Fitting an antibody to a Streptomycetaceae DUF4232 protein

An isoleucine stands out on a glycine-rich loop of our target, a DUF4232 domain-containing protein from Streptomycetaceae, and the starting antibody Fv gathers side chains from both of its chains around it. Structures and outcomes here are computed, not measured: each verdict reflects how a structure prediction model scores that variant's interface.

Target sequence: MTSNLAISAEHGISGEGMELVHLKNTGSSSCTMHGFAGVDLKNGSDSVSVPRHSGGDVPTVKLAPGEGTDFVLYYPFNNSGGSGYTFTTMVITPPNETHSKTVSASINVPVQNPDDQGSDSGKLYLLAVGGGE

Starting design: VH: DVQLQESGPSLVKPSQTLSLTCSVTGDSISRGAWSWIRKFPGNRLEYMGFVFPFLSPGYNPSLKSRISITRDTSKNQYYLDLNSVTTEDTATYYCANANRNYWGQGTLVTVSA VL: DIVLTQSPATLSVTPGNSVSLSCRASQSIKDHLHWYQQKSHESPRLLIKYVSKLQSGIPSRFSGSGSGTDFTLSINSVETEDFGMYFCQQSNKQPNTFGGGTKLEIK

The two are predicted to dock like this:
């Protein structure tokens, strides 16, 4: 299943800590997804697993060949005035899969505990595939 | 198709609060970033701020003491409140989801005694 | 705040000719530079994300290039519907900022 998905990601363009992760069915049959992707943010030996946000929608998504869906990853936006810390890759495992794909990233966070769930403006978490709040 | 529509007063007196509503149809404000952007006379654009699901709003620091962006997902609306306005706040105000290229038509608000 | 300086302020062009519009950032914004068009009496429209990613429905005569602090929007063979204002916007550092705009007008 993972081998039949094209996975890409892009930053929000409003200067916010949001990454939109796209998943496109490149296979020849329809597939379904339900639940949360697994995401690890990495830079060399540094790795952070992104927590799930509970309490939002968790739909079942059906993708015909060529169709896509997405999920949102929120992260602390670096507005500290410093250079911060940058995760350079994401390792993404689709819902109910054990194989992952690695995509390039440029996720810049403040230098204090990037996986710490501190202020409301700086939490790291992801939503379900196709889900919202 | 998605539509965003600004509504609110076209004239506000100095020192009052400017309050605008963005009504969204065809998509849900429960995901993504939803913004207020204004265009001053002379074609200068300013990004005022945005609201996310589950997160505190992000505000332009120049407005931080005066701005509030809130939302009501049950009405699929989000709001701008700008306190203590002056004539320098005269502008056309847009609501937008820039990532999706959704824009309202804009509403001119004049701040005048 | 990151200042985006657009030049020229006004560009007069005969349809069919090609133009380039400049956006210069006061510090590096990597590739977090986006281009908008705003025609008279319309809302802004996103043309290009992240320097060079042309948006759906935007004609291929539009293209973008640059990195770091210097960015260019190019329009090959300008058409009459292209006249209007063009703005760059950065999203690398809060707050988001826009350039002052370039007016593309008929010569």
């Amino acid at each position: 299943m993972t081998s039949n998905l094209a996975i890409s990601a892009e930053h929000g363009i409003s200067g916010e800590g949001m990454e939109l992760v796209h998943l496109k069915n490149t296979g020849s049959s329809s597939c379904t997804m339900h639940g949360f992707a697994g995401v690890d943010l990495k830079n060399g030996s540094d790795s952070v697993s992104v927590p799930r946000h509970s309490g939002g929608d968790v739909p079942t998504v059906k993708l015909a060949p060529g169709e896509g869906t997405d999920f949102v990853l929120y992260y602390p936006f670096n507005n500290s005035g410093g250079s911060g810390y940058t995760f350079t890759t994401m390792v993404i495992t689709p819902p109910n899969e054990t194989h992952s794909k690695t995509v390039s990233a440029s996720i810049n966070v403040p230098v204090q505990n990037p996986d710490d769930q501190g202020s409301d403006s700086g939490k790291l978490y992801l939503l379900a595939v196709g889900g919202g709040e | 198709d998605v539509q965003l529509q600004e509504s609110g007063p076209s004239l506000v007196k100095p020192s009052q609060t400017l309050s605008l509503t963005c009504s969204v149809t065809g998509d849900s404000i429960s995901r993504g970033a939803w913004s207020w952007i204004r265009k001053f006379p002379g074609n200068r654009l300013e990004y005022m701020g945005f609201v996310f699901p589950f997160l505190s709003p992000g505000y332009n620091p120049s407005l931080k003491s005066r701005i509030s962006i809130t939302r009501d997902t049950s009405k699929n609306q989000y709001y701008l409140d700008l306190n203590s306005v002056t004539t320098e706040d005269t502008a056309t105000y847009y609501c937008a989801n820039a990532n999706r290229n959704y824009w309202g038509q804009g509403t001119l608000v004049t701040v005048s005694a | 705040d990151i200042v985006l300086t657009q030049s020229p302020a006004t560009l007069s062009v005969t349809p069919g000719n090609s133009v380039s519009l400049s956006c210069r950032a006061s510090q590096s914004i990597k590739d977090h530079l986006h281009w908008y068009q705003q025609k008279s009496h319309e809302s802004p429209r996103l043309l290009i994300k992240y320097v060079s990613k042309l948006q759906s429905g935007i004609p291929s005569r539009f293209s973008g290039s640059g990195s770091g602090t210097d960015f260019t929007l190019s329009i090959n063979s300008v058409e009459t519907e292209d006249f209007g204002m063009y703005f760059c916007q950065q999203s690398n550092k809060q707050p988001n900022t826009f350039g002052g705009g370039t007016k593309l007008e008929i010569k």

Numbering is sequential along each chain. Antibody residues are called heavy or light, and all others belong to the target. The isoleucine is target I13, enclosed by light H34, L46, K49, Y50 and S91 and heavy A98. Nearby, heavy CDR-H2 lies against target Y74 and Y125, while CDR-H1 meets the end of the target chain, G132 and E133. Each mutant is made from the running best and compared with it.

1. Q: Heavy R31 in CDR-H1 forms a salt bridge with target D70 and rests on G132. Heavy A33 grazes target E16, and heavy S56 in CDR-H2 grazes D120. What happens with R31->K, A33->L and S56->N together?
A: The mutant underperforms badly in silico. The model cannot place it with confidence, so there are no new contacts to read. Lysine keeps the charge with less reach, and leucine needs more room than alanine, but we cannot separate the three changes.

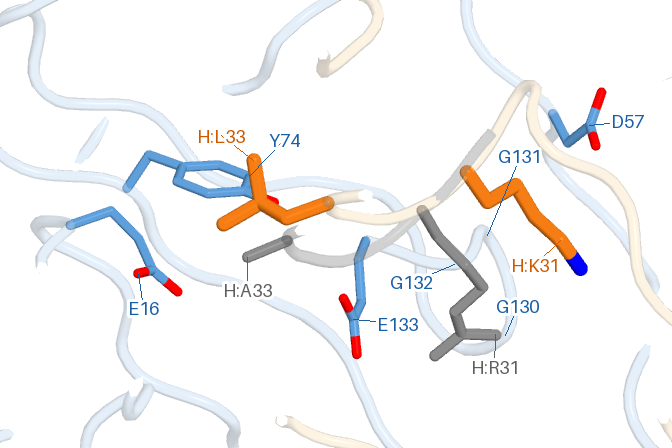
Heavy R31->K and A33->L near target E16, D57, Y74 and G130 to E133, with old side chains gray, new ones orange and target residues blue. Only one of the repeated predictions is pictured each time, with dashes for its possible hydrogen bonds; the text follows the consensus of the predictions, so the two can differ.

2. Q: Heavy F54 in CDR-H2 lies against target H53, Y125 and E133, heavy S56 skims D120, and light S91 in CDR-L3 touches I13. How does the design take heavy F54->L, heavy S56->A and light S91->L?
A: It is far less likely to bind, by the model, and no reliable pose emerges. Leucine at light 91 may crowd target I13, although the lost ring and the lost hydroxyl on the heavy chain could also contribute.

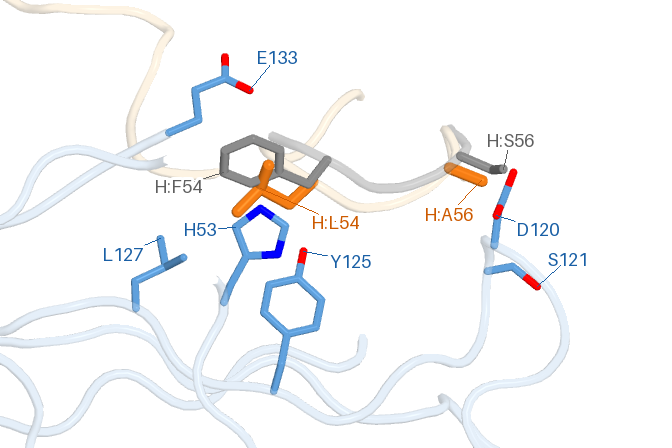
Heavy F54->L and S56->A, laid onto the earlier design's pose, with target H53, D120, S121, Y125, L127 and E133.

3. Q: Light N96 in CDR-L3 sits against target S14 and hydrogen-bonds to its backbone. What does N96->E do?
A: The change is predicted to be deleterious, and the model is unsure where the antibody sits. Glutamate is longer and charged, so it probably fits poorly against a loop that offers no positive partner and carries an acid of its own, target E16.

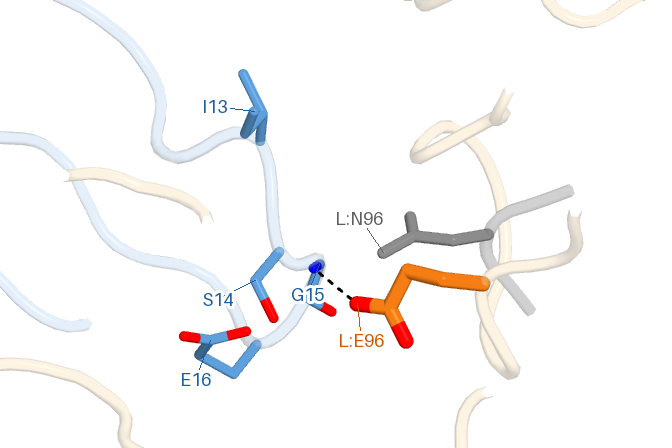
Light N96->E beside target I13, S14, G15 and E16.

4. Q: Heavy P53 in CDR-H2 nestles against target Y74 and E133. How does P53->L compare?
A: It is inferior by the score, with no trustworthy pose. Leucine is also nonpolar, so that property alone seems insufficient. Proline restricts the backbone and presents a compact ring, and either could matter beside a tyrosine.

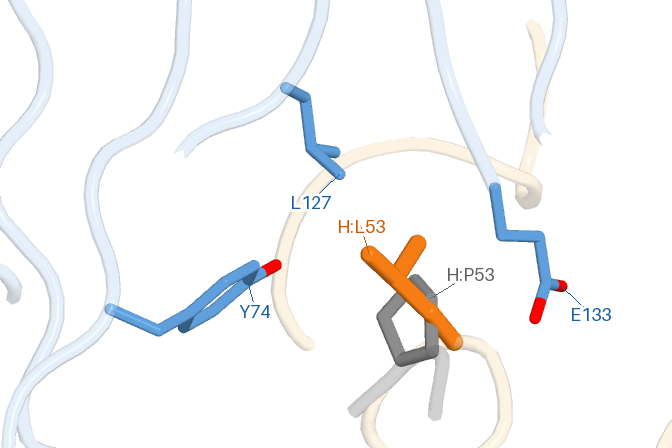
Heavy P53->L with target Y74, L127 and E133.

5. Q: Light S91 forms part of the wall around target I13. What follows from S91->N on its own?
A: This is expected to hurt a great deal, and the predicted placement becomes uncertain. Here a single change is responsible. A likely reading is that the space beside the isoleucine admits serine but little more, and an amide brings extra polar atoms to bury as well.

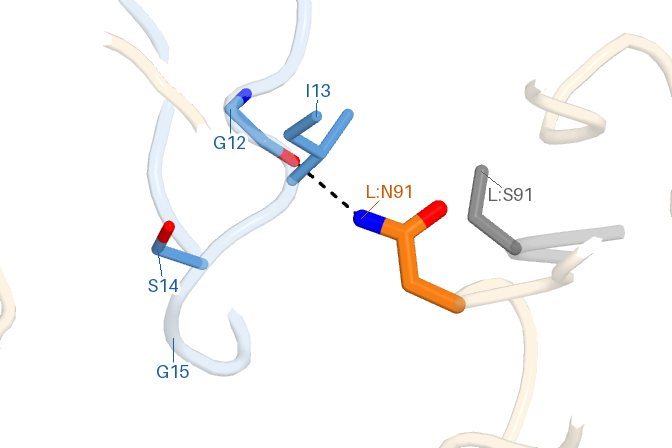
Light S91->N next to target G12, I13, S14 and G15.

6. Q: Light S91 touches target I13, while light K93, in the same loop, has no lasting contact with the target. What about S91->Y with K93->D?
A: The pair is far inferior by the score and yields no dependable pose. The charge reversal may play a part. Still, leucine, asparagine and tyrosine at light 91 differ in chemistry, all exceed serine in size, and all appear in heavy losses, which suggests crowding.

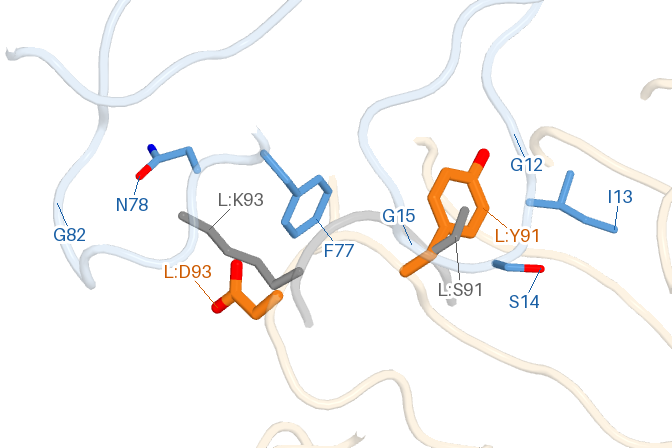
Light S91->Y and K93->D, laid onto the earlier design's pose, with target G12 to G15, F77, N78 and G82.

7. Q: Heavy R31 pairs with target D70 and leans on G132. How does R31->Y fare?
A: It underperforms in silico, and the model settles on no firm arrangement. Tyrosine cannot form a salt bridge, and its rigid ring may follow the target's glycine-rich tail less readily than a long, flexible arginine does.

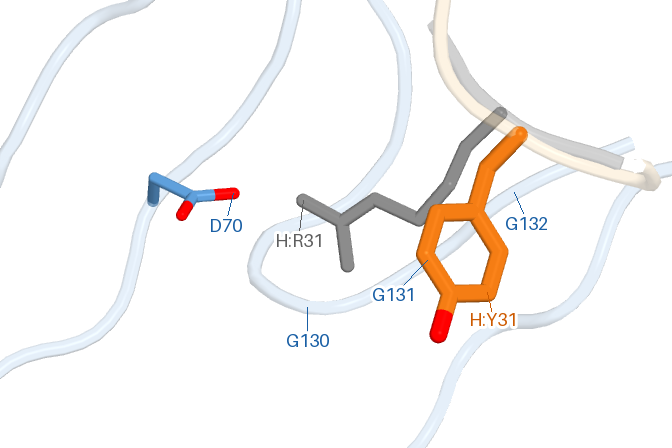
Heavy R31->Y, laid onto the earlier design's pose, with target D70, G130, G131 and G132.

8. Q: Heavy S30 in CDR-H1 lies against target E133, and their backbones share a hydrogen bond. What is the effect of S30->V?
A: The prediction is strongly deleterious, with no credible pose to inspect. Valine could in principle keep a backbone bond, so that contact does not explain the result. Perhaps this polar edge of the site prefers a side chain with a hydroxyl.

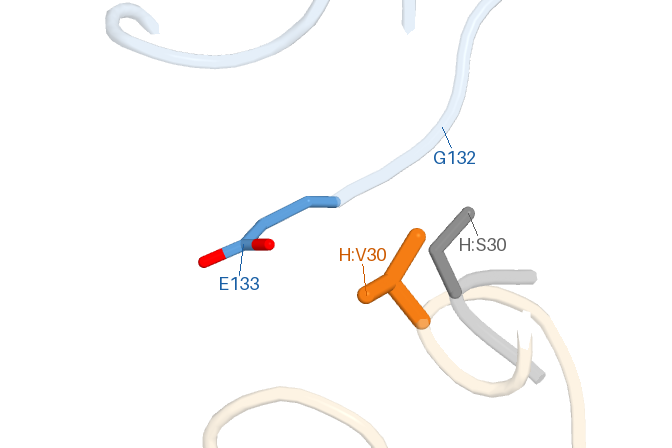
Heavy S30->V beside target G132 and E133.

9. Q: Heavy P57 in CDR-H2 makes no consistent contact with the target. What comes of P57->T?
A: The mutant outperforms the starting design in silico and becomes the running best. The threonine has no consistent contact either, but other residues shift. Heavy F54 gains contact with target G56 and a backbone hydrogen bond to E133, light S91 reaches S14, and heavy Y47 loses its hydrogen bond to S14. The benefit is probably indirect, with the loop settling differently once the proline is gone.

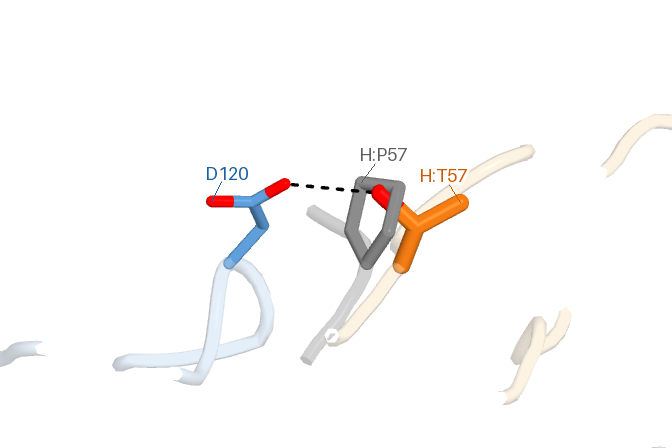
Heavy P57->T with target D120.

10. Q: In the running best, heavy S30 touches target G132 and bonds backbone to backbone with E133. The backbone of heavy G32 hydrogen-bonds to target Y74, and heavy G58 stays clear of the target. What do S30->T, G32->N and G58->T do together?
A: They are predicted to be beneficial, and all three are carried forward. Heavy T30 now brushes target G56, D57 and L127, heavy N32 brushes V72 and Y74, and heavy T58 makes no regular contact. Heavy A33 rests on target Y74 and takes over the backbone bond to it. Heavy R31 trades its D70 salt bridge for a hydrogen bond to the backbone of A128, and heavy F54 loses the contacts it just gained.

CDR-H1 seems to have reseated, though no single change can claim the credit. That salt bridge is evidently dispensable here. Threonine is also shaped much like valine, which supports the idea that the hydroxyl matters at heavy 30.

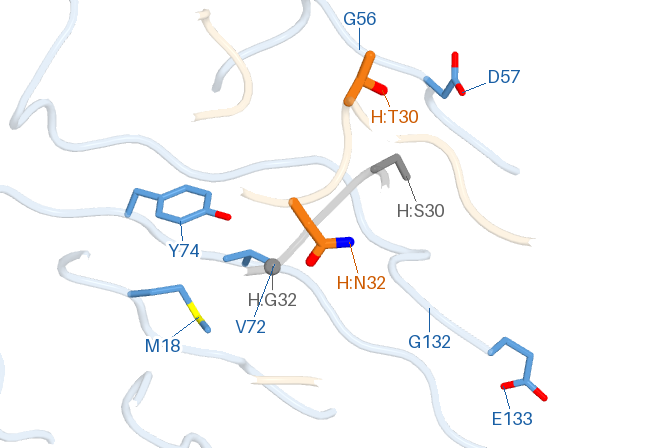
Heavy S30->T and G32->N with target M18, G56, D57, V72, Y74, G132 and E133.

11. Q: Light N96 still touches target S14 and hydrogen-bonds to its backbone. How does N96->T turn out?
A: The mutant is more likely to bind, by the model, and takes over as the running best. Threonine keeps the contact with S14 but drops the hydrogen bond. Taken with the glutamate result, this suggests that a compact, neutral side chain matters more here than that bond.

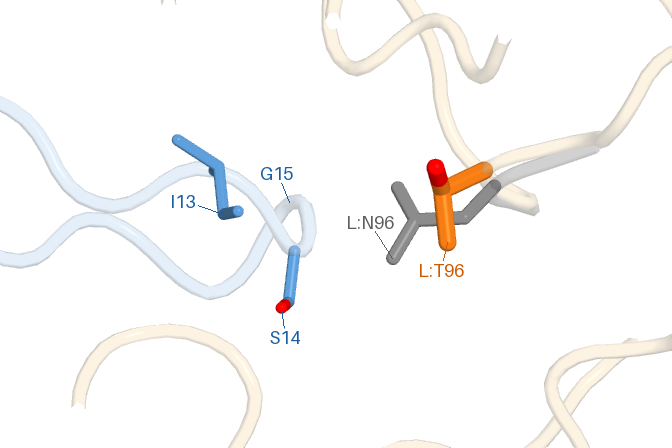
Light N96->T beside target I13, S14 and G15.

12. Q: Light Q94 in CDR-L3 hydrogen-bonds to the backbone of target G15, lies along F77 and N79, and bonds to N79 through its own backbone. What happens with Q94->T?
A: The change is expected to hurt, so glutamine stays. Only the backbone bond to N79 survives. Threonine is apparently too short to reach G15 or to cover F77 and N79, so shortening a side chain has different consequences just two positions from light 96.

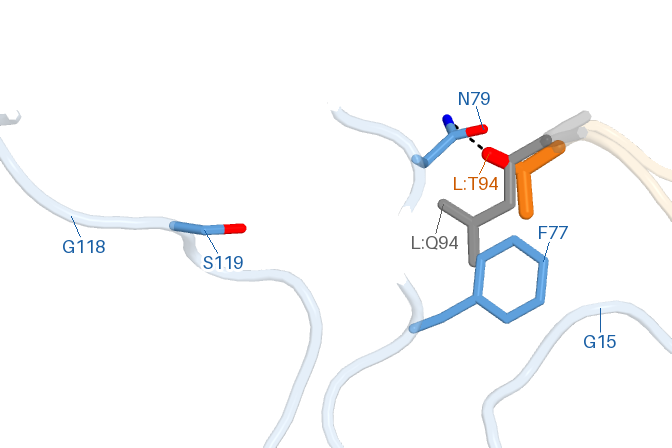
Light Q94->T with target G15, F77, N79, G118 and S119.

13. Q: Heavy F54 now sits against target H53, K123 and Y125, and heavy Y102 in CDR-H3 only skims G132. What do F54->I and Y102->W bring?
A: The pair is superior by the score, and both changes enter the running best. Isoleucine keeps the same three neighbours, so heavy 54 need not be aromatic. Tryptophan makes fuller contact with target G132, plausibly because glycine leaves its backbone open to a broad, flat ring. Either change, or both, could supply the gain.

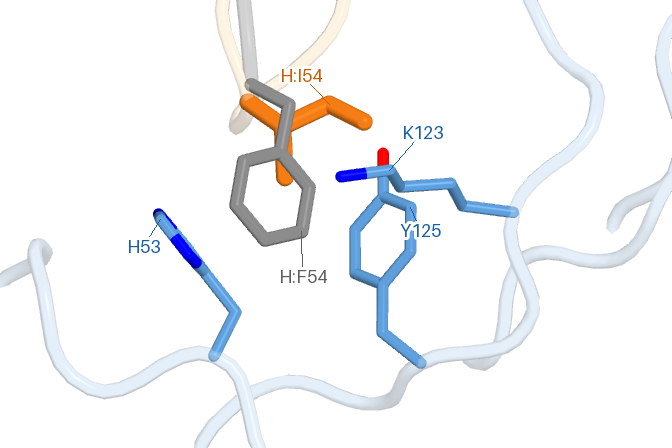
Heavy F54->I with target H53, K123 and Y125.

14. Q: Heavy P53 now fits among target Y74, Y125 and L127, and its backbone hydrogen-bonds to H53. How does P53->N compare?
A: It underperforms the running best in silico and is set aside. Asparagine hydrogen-bonds to target Y125 but gives up the proline's contacts. CDR-H1 shifts too: heavy T30 swaps its bond to target D57 for one to E133, R31 leaves P59 and regains D70, and A33 loses its bond to Y74. Heavy A98 gains contact with I13. Since leucine also lost ground here, proline's particular shape and stiffness probably count for more than an added polar bond.

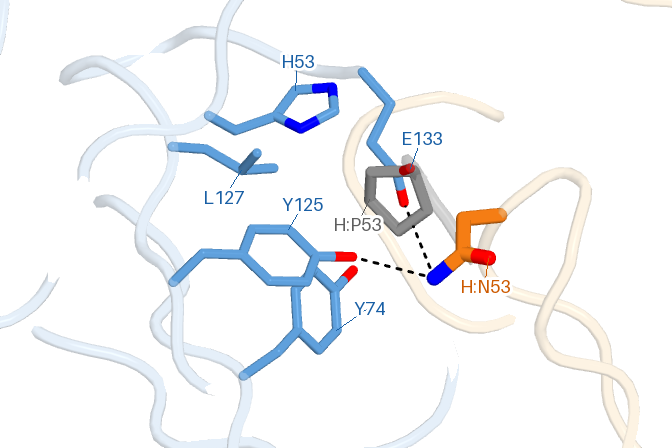
Heavy P53->N with target H53, Y74, Y125, L127 and E133.

15. Q: Heavy W102 lies on target G132, light K53 in CDR-L2 has no persistent target contact, and light N92 in CDR-L3 grazes F77. What results from heavy W102->D, light K53->T and light N92->F?
A: The combination is predicted to be strongly deleterious, and the running best stands. The aspartate loses touch with the target, the threonine makes no steady contact, and the phenylalanine still only grazes F77. Heavy T30 moves from target D57 to G132 and E133, R31 leaves P59, and A33 loses its bond to Y74. Replacing a broad ring with an acid near the target's acidic end is a plausible cause, but it is not tested alone.

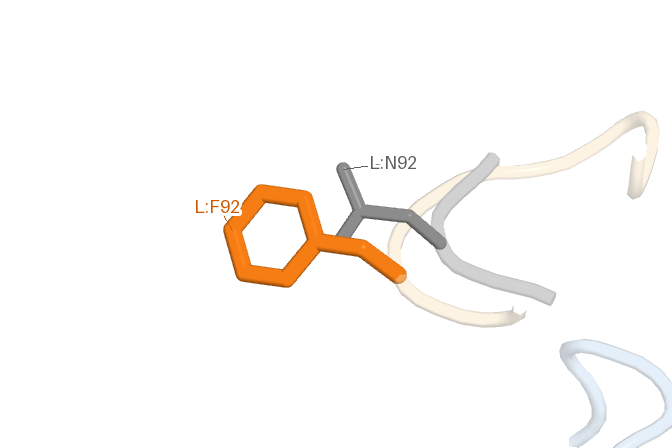
Light N92->F, with no target residue close enough to be drawn.

The best design overall is mutant 13, which carries heavy S30->T, G32->N, F54->I, P57->T, G58->T and Y102->W, plus light N96->T. It far outperforms the start in silico, and its predicted interface is confident, though whether it really binds is unknown.

Final design: VH: DVQLQESGPSLVKPSQTLSLTCSVTGDSITRNAWSWIRKFPGNRLEYMGFVFPILSTTYNPSLKSRISITRDTSKNQYYLDLNSVTTEDTATYYCANANRNWWGQGTLVTVSA VL: DIVLTQSPATLSVTPGNSVSLSCRASQSIKDHLHWYQQKSHESPRLLIKYVSKLQSGIPSRFSGSGSGTDFTLSINSVETEDFGMYFCQQSNKQPTTFGGGTKLEIK

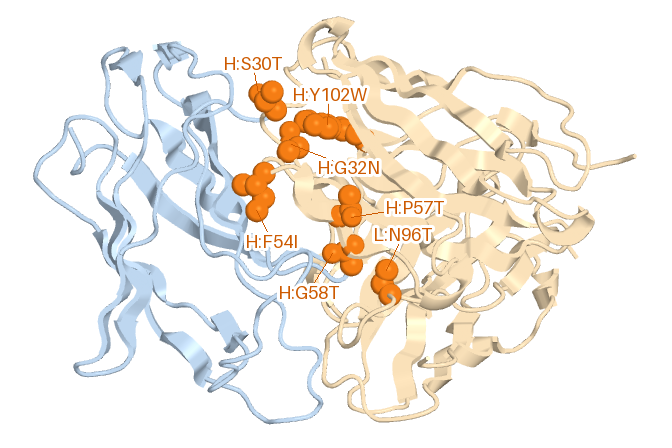
The whole final complex, with the target pale blue, the binder pale orange and the side chains that differ from the start as orange spheres.

So what does this target want? The predictions favor a close enclosure for target I13, built from light H34, L46, K49, Y50 and a small serine at light 91. Light Q89, light Y50 and heavy N99 hydrogen-bond to that loop's backbone, and light K49 pairs with target E10. Of these positions, only light 91 is varied. Further along the loop, the model prefers a compact, neutral threonine at light 96 against target S14, and a long glutamine at light 94 to reach G15, F77 and N79.

On the heavy chain, the predictions favor proline at 53 among target Y74, Y125 and L127, with a hydrophobic neighbour such as isoleucine at 54. They also favor a small hydroxyl-bearing residue at heavy 30, arginine at 31 along the glycine tail, and threonine over proline at 57. The best design lays heavy W102 on target G132 and meets D70 with heavy R100. The changes to avoid, by the model, are enlarging light 91, shortening light 94, replacing heavy P53 or R31, putting valine at heavy 30, and placing an acid at light 96 or, less certainly, at heavy 102.